Side-chain changes in a minibinder against a Bacillota head decoration protein

The target is a head decoration protein from Bacillota, or possibly one domain of it.

Target sequence: MPYVKAIEKFQRANFLASSKVQAFTYLVSDVGVTPDANGKKIVKAGTILPTNDATAVGILYTDVDVTNGPQPGSLIVEAYVLEARLHTAPEDAAKTALKEIKFR

Starting minibinder sequence: SELRRIMRRIVRGIVRLAMASGSPDKFLEMYRRMDAPALMSYAVTFGIVRGIISRRTGRRLEQLIREAGHEAAKWLFLTLYEEILAEERHHQ

Co-folded model of the target and the binder:
Amino acid sequence: MPYVKAIEKFQRANFLASSKVQAFTYLVSDVGVTPDANGKKIVKAGTILPTNDATAVGILYTDVDVTNGPQPGSLIVEAYVLEARLHTAPEDAAKTALKEIKFR
Amino acid sequence: SELRRIMRRIVRGIVRLAMASGSPDKFLEMYRRMDAPALMSYAVTFGIVRGIISRRTGRRLEQLIREAGHEAAKWLFLTLYEEILAEERHHQ
Repeated sequence: MPYVKAIEKFQRANFLASSKVQAFTYLVSDVGVTPDANGKKIVKAGTILPTNDATAVGILYTDVDVTNGPQPGSLIVEAYVLEARLHTAPEDAAKTALKEIKFR
Repeated sequence: SELRRIMRRIVRGIVRLAMASGSPDKFLEMYRRMDAPALMSYAVTFGIVRGIISRRTGRRLEQLIREAGHEAAKWLFLTLYEEILAEERHHQ
């Protein structure tokens, strides 16, 4: 999987507390993703992947449309994160697993 | 093989984490349901972010997965998971 280093600052992303962000290209699965009203299967930015538990390896940076199967996305693996701004609260097991992400 | 050797290191870390969380069979079911390419992306990412393999080894692993095919690599992952889980339970 190619590494994608943040070349530009990720300033003012809704849940990012600073521009200090590292992300990997990650293939986002469509399994378990419920279609929306328009028939689209969207994995929202801020989602902890693959699940919000001890398996967590990162936080999705931008929305990914997986309607037609798995698609590449940008997975945050190191960052400062404003926990309250995530659409779903990180479970304690996920926060422990995400060792390079600091939750505020 | 090289693929099996690297994958085994990663899957051992995954199994130990799953056992520590008390849910190894639940996590195995989740992995079985994941698309093969997505599961392989997860395995490589887990290996790198948990410090089990280097980024260089991660790139090598991606190449080996492409050569073997994603479905074969998924089958290997799941086989290793079950083997290692059995080994870890035997030692408890």

All structures and outcomes described here are computed predictions, and none has been measured in an experiment.

The first mutant, Asp35→Ser, is predicted to improve binding greatly over the starting design. Asp35 sits in a binder loop, against target Pro70 and close to the like charge of target Asp30. Serine only grazes Pro70 but is neutral, so the gain probably comes from relieving repulsion between the carboxylates. The change is carried forward.

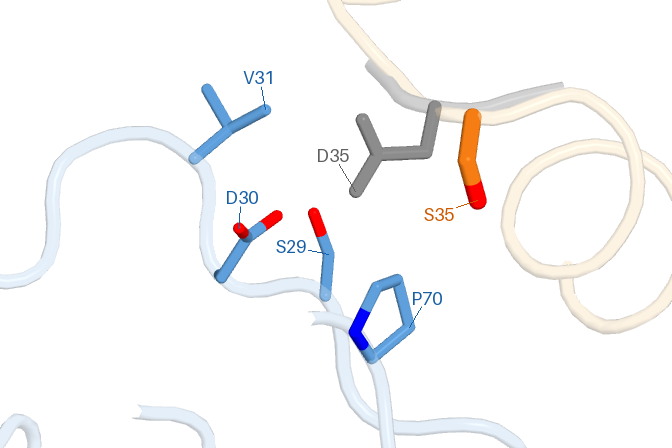
Asp35→Ser is shown with the old side chain in gray, the new one in orange and target Ser29, Asp30, Val31 and Pro70 in blue. The close-ups each come from a single predicted structure, whose polar contacts are dashed; the description keeps to bonds found in a majority of the models.

Ser35→Phe, at the same position, has a large negative predicted effect relative to the best design so far. The ring reaches target Leu27 and Pro70, but binder Ala38 loses its contacts with target Ser29 and Pro70. A bulky residue here seems to crowd its neighbor off the surface, and serine stays.

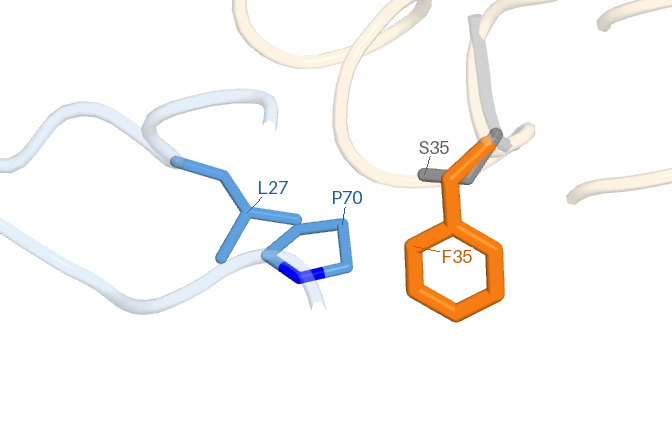
Ser35→Phe is shown with target Leu27 and Pro70.

Arg59→Lys, in the binder's fourth helix, leaves predicted binding about the same. Neither side chain makes a lasting contact with the target, and both are positively charged. Binder Val49 loses touch with target Val57 at no evident cost. Arginine is retained.

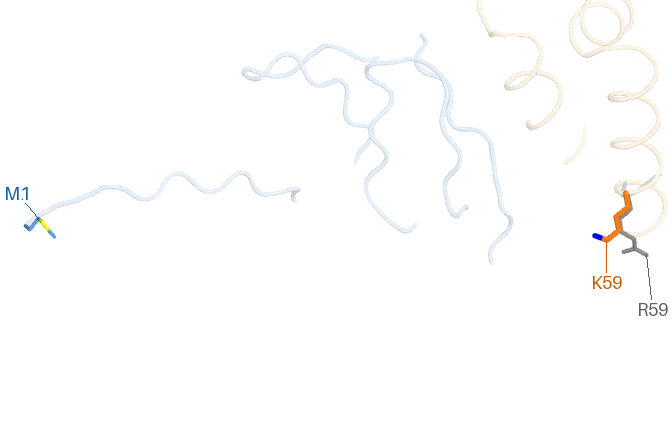
Arg59→Lys is shown with target Met1.

Ala38→Trp, in the third helix, is expected to give a much weaker binder. Alanine rests against target Ser29 and Pro70, whereas tryptophan meets Ser29 and Val31, and the binder shifts on the target. The indole is probably too large for this spot, and the change is dropped.

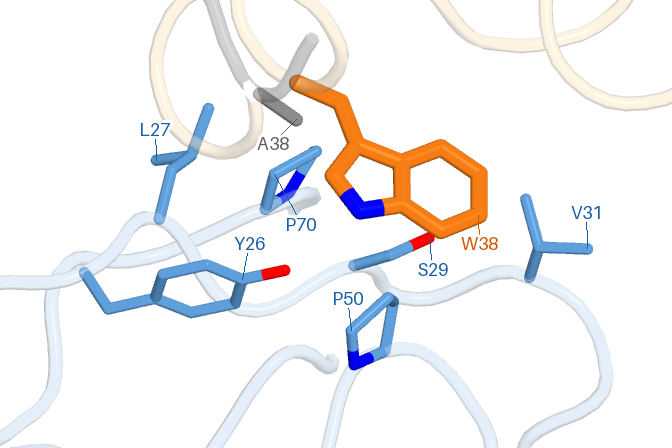
Ala38→Trp is shown with target Tyr26, Leu27, Ser29, Val31, Pro50 and Pro70.

Tyr42→Glu, one turn along that helix, is predicted to impair binding severely. The tyrosine lies against target Pro50 and Val57, and with glutamate the binder can no longer be placed reliably. A carboxylate is presumably a poor substitute for an aromatic ring on this nonpolar patch. Tyrosine stays.

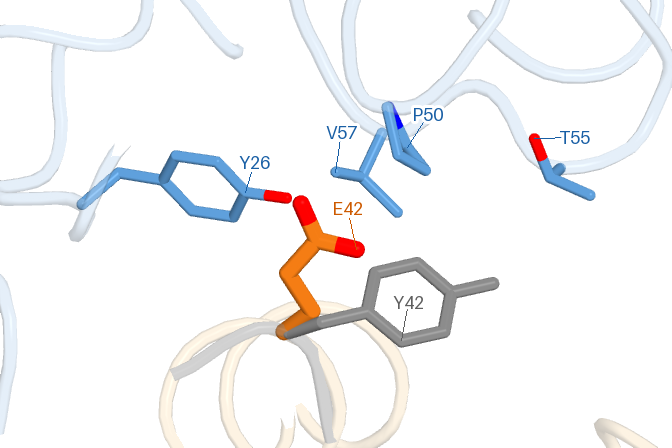
Tyr42→Glu is laid onto the earlier design's pose, with target Tyr26, Pro50, Thr55 and Val57.

For Arg50→Ala, also in the third helix, the predicted effect is strongly negative. Arginine hydrogen-bonds to the backbone of target loop residues Ala54 and Ala56 and leans on target Ala97. Alanine's methyl group cannot make such bonds, which may explain why the mutant has no well-defined binding mode. It is set aside.

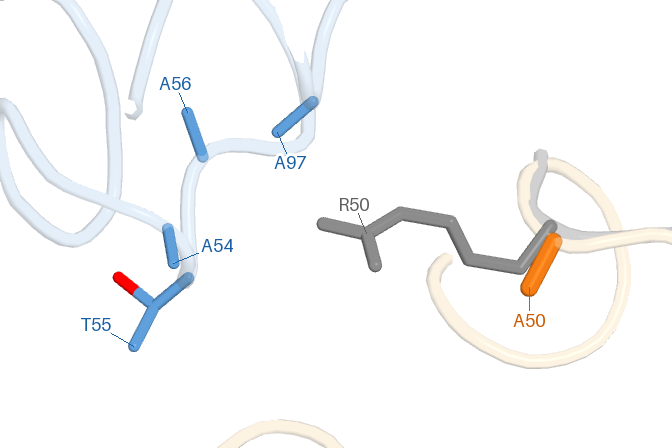
Arg50→Ala is laid onto the earlier design's pose, with target Ala54, Thr55, Ala56 and Ala97.

Phe27→His, in the second helix, is expected to help. Phenylalanine simply rests against target Thr55, while histidine keeps that contact and adds hydrogen bonds to target Asp53 and Thr55. A ring bearing nitrogens appears to suit this polar loop better. Elsewhere, binder Met30, Met34 and Tyr42 gain contacts with target Thr51, Ser29 and Tyr26, respectively, and binder Val49 loses target Val57. The best design so far now carries Ser35 and His27.

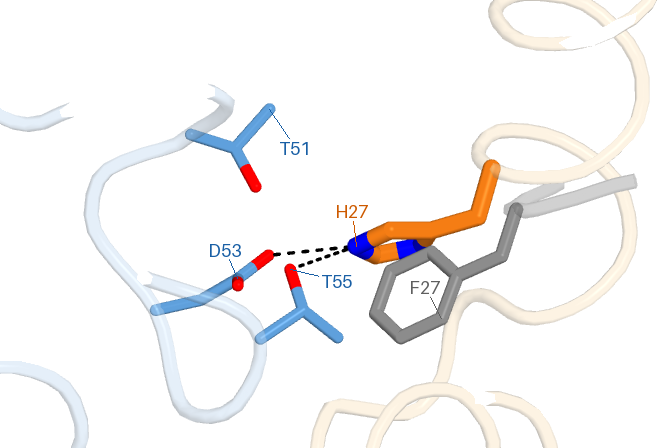
Phe27→His is shown with target Thr51, Asp53 and Thr55.

Against that design, Val49→Ile in the third helix is predicted to be neutral. Both residues contact Phe24 and Val77 on the target's strands, so this hydrophobic patch seems to accept the extra carbon without rewarding it. Valine is kept.

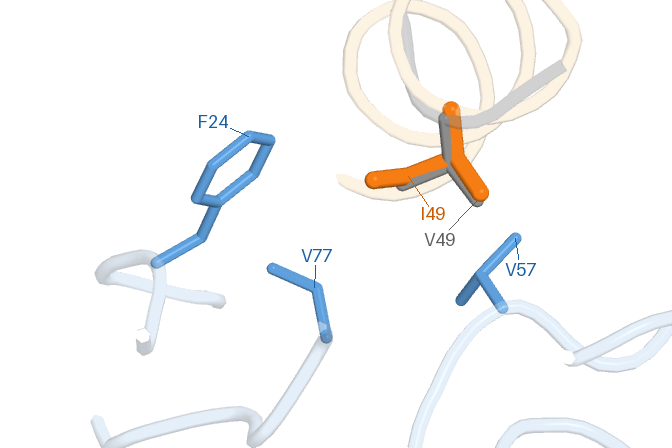
Val49→Ile is shown with target Phe24, Val57 and Val77.

Ile14→His, in the first helix, makes little difference to predicted binding. Isoleucine only brushes target Thr55, and histidine sits more fully against it. Unlike binder His27, it gains no hydrogen bond, which may be why the closer contact adds nothing. The change is not adopted.

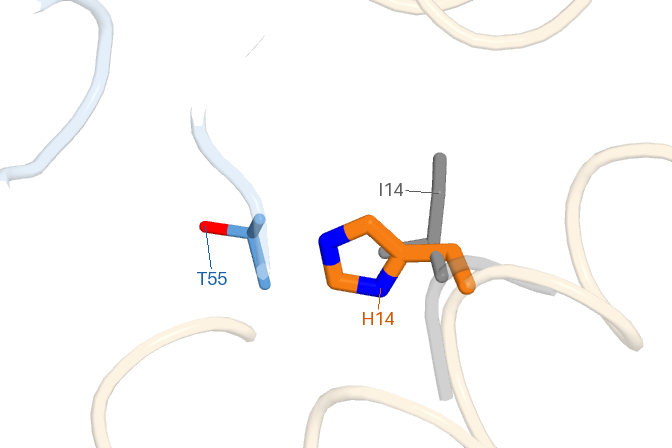
Ile14→His is shown with target Thr55.

Ser21→Thr, in the same helix, is expected to hurt considerably. Serine lies against target Asp53, whereas threonine makes only a glancing contact with target Ala54. Binder Leu17 gains target Thr55, but binder His27 loses its packing there and its hydrogen bonds to Asp53 and Thr55. The added methyl group may disturb how this target loop seats on the binder. Serine stays.

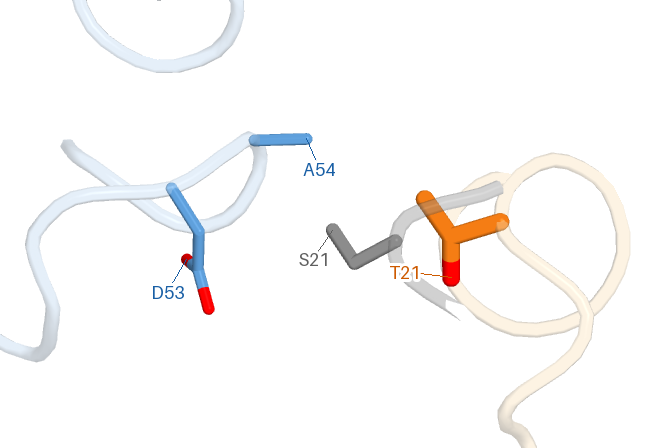
Ser21→Thr is shown with target Asp53 and Ala54.

Arg50→Leu is predicted to impair binding greatly. Leucine offers nonpolar bulk but cannot replace arginine's hydrogen bonds to the backbone of target Ala54 and Ala56, and no dependable bound arrangement emerges. Hydrophobic contact alone appears insufficient here, and the mutant is discarded.

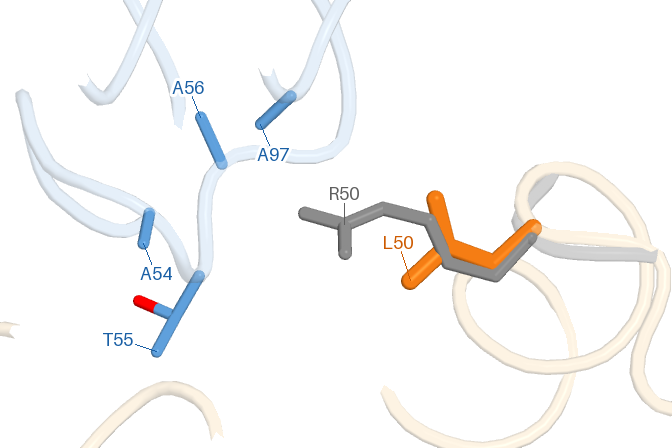
Arg50→Leu is laid onto the earlier design's pose, with target Ala54, Thr55, Ala56 and Ala97.

With Ala38→Val, the design is expected to be a far weaker binder. Valine touches target Leu27, Ser29 and Pro70, just as alanine does in the best design so far, so the local contacts do not explain the result. Farther away, binder His27 loses its hold on target Asp53 and Thr55, while binder Leu17 gains Thr55. Even modest bulk at position 38 may alter how the binder settles, and alanine is kept.

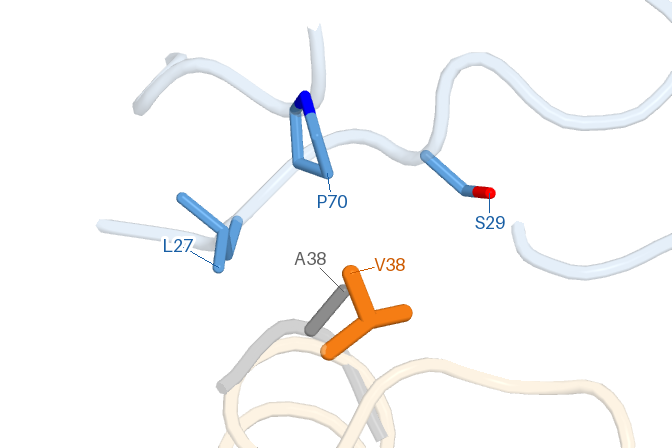
Ala38→Val is shown with target Leu27, Ser29 and Pro70.

Met34→Arg, in the loop before the third helix, has a negative predicted effect. Methionine contacts target Ser29 and Val31, and arginine keeps only Ser29, perhaps because its charged tip suits the nonpolar valine poorly. Binder His27 again lets go of target Asp53 and Thr55 as binder Leu17 picks up Thr55. Methionine remains.

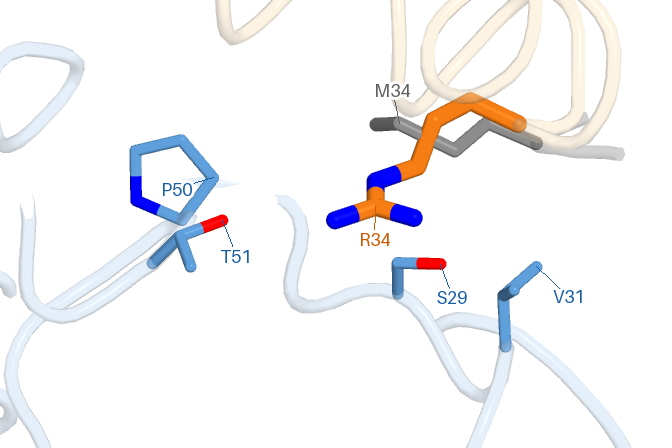
Met34→Arg is shown with target Ser29, Val31, Pro50 and Thr51.

Phe46→Met, in the third helix, is expected neither to help nor to hurt. Methionine preserves the contact with target Val57 and also reaches target Thr55. This suggests that a flexible nonpolar chain can stand in for the ring, although phenylalanine is retained.

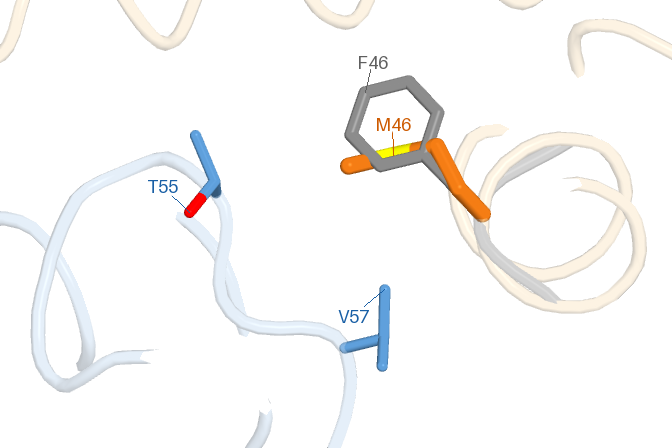
Phe46→Met is shown with target Thr55 and Val57.

The predicted effect of Arg50→Tyr is large and negative. Where arginine bonds to the backbone of target Ala54 and Ala56, tyrosine leaves the binder's placement uncertain. A hydroxyl on a rigid ring probably cannot reproduce the reach and hydrogen-bond geometry of arginine, which stays.

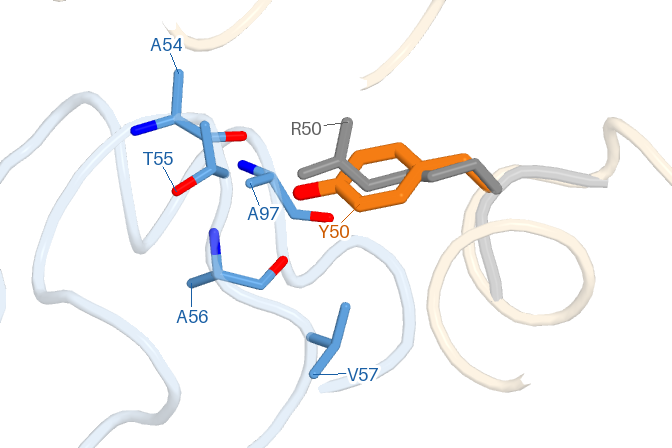
Arg50→Tyr is laid onto the earlier design's pose, with target Ala54, Thr55, Ala56, Val57 and Ala97.

Tyr42→Thr is expected to hurt badly. In the best design so far, tyrosine contacts target Tyr26, Pro50 and Val57 and hydrogen-bonds to the backbone of target Thr55. With threonine, no trustworthy complex is modelled. It too has a hydroxyl, but is likely too short to cover the patch or reach that backbone. The change is dropped.

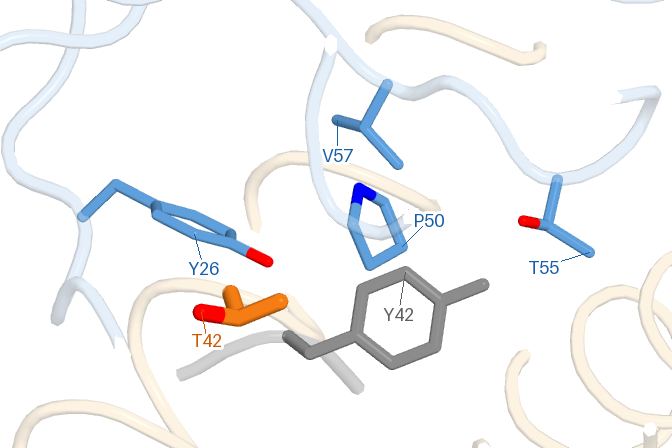
Tyr42→Thr is shown with target Tyr26, Pro50, Thr55 and Val57.

Thr45→Val, in the third helix, is predicted to impair binding. Valine keeps threonine's contacts with target Tyr26 and Val57 and adds target Phe24, and binder Val49 regains Val57. However, binder His27 loses its hydrogen bond to target Thr55. That loss may outweigh the added nonpolar contact, and threonine is kept.

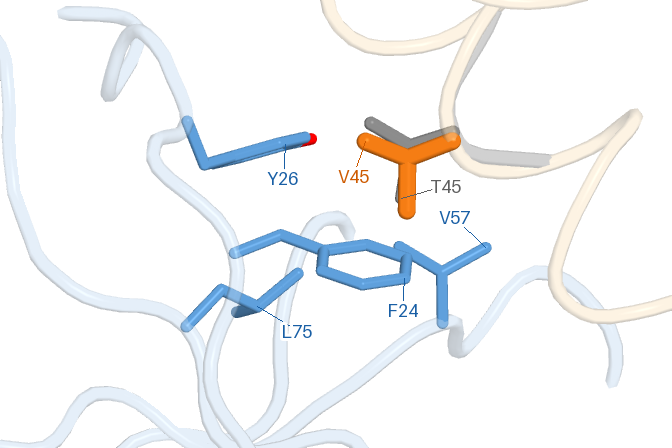
Thr45→Val is shown with target Phe24, Tyr26, Val57 and Leu75.

The best design overall is Phe27→His/Asp35→Ser. It is expected to be a much stronger binder than the starting design, and its interface is predicted with confidence.

Final sequence: SELRRIMRRIVRGIVRLAMASGSPDKHLEMYRRMSAPALMSYAVTFGIVRGIISRRTGRRLEQLIREAGHEAAKWLFLTLYEEILAEERHHQ

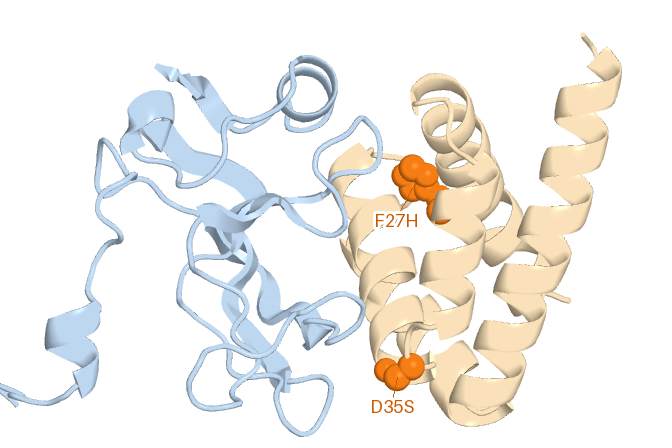
The final complex is shown with the target in pale blue, the binder in pale orange and the changed side chains, His27 and Ser35, as orange spheres.

The predictions favor a binder whose third helix carries the interface. Binder position 42 calls for tyrosine, with its ring against target Tyr26, Pro50 and Val57 and a hydrogen bond to the Thr55 backbone. Position 50 calls for arginine, which bonds to the backbone of target Ala54 and Ala56. Every replacement tried at these two positions leaves the complex ill-defined. Binder positions 46 and 49 tolerate the similar nonpolar residues tried, while position 45 favors threonine over valine. Binder Ser41 contacts target Leu27, and binder Ile48 and Arg55 contact target Phe24, but their preferences are untested.

Around this helix, the predictions favor histidine at binder position 27 to hydrogen-bond with target Asp53 and Thr55, methionine at 34 against target Val31, and a small neutral residue at 35. The features to avoid are a negative charge near target Asp30, arginine at binder position 34, and added bulk at binder positions 21, 35 and 38, where serine, serine and alanine fare best.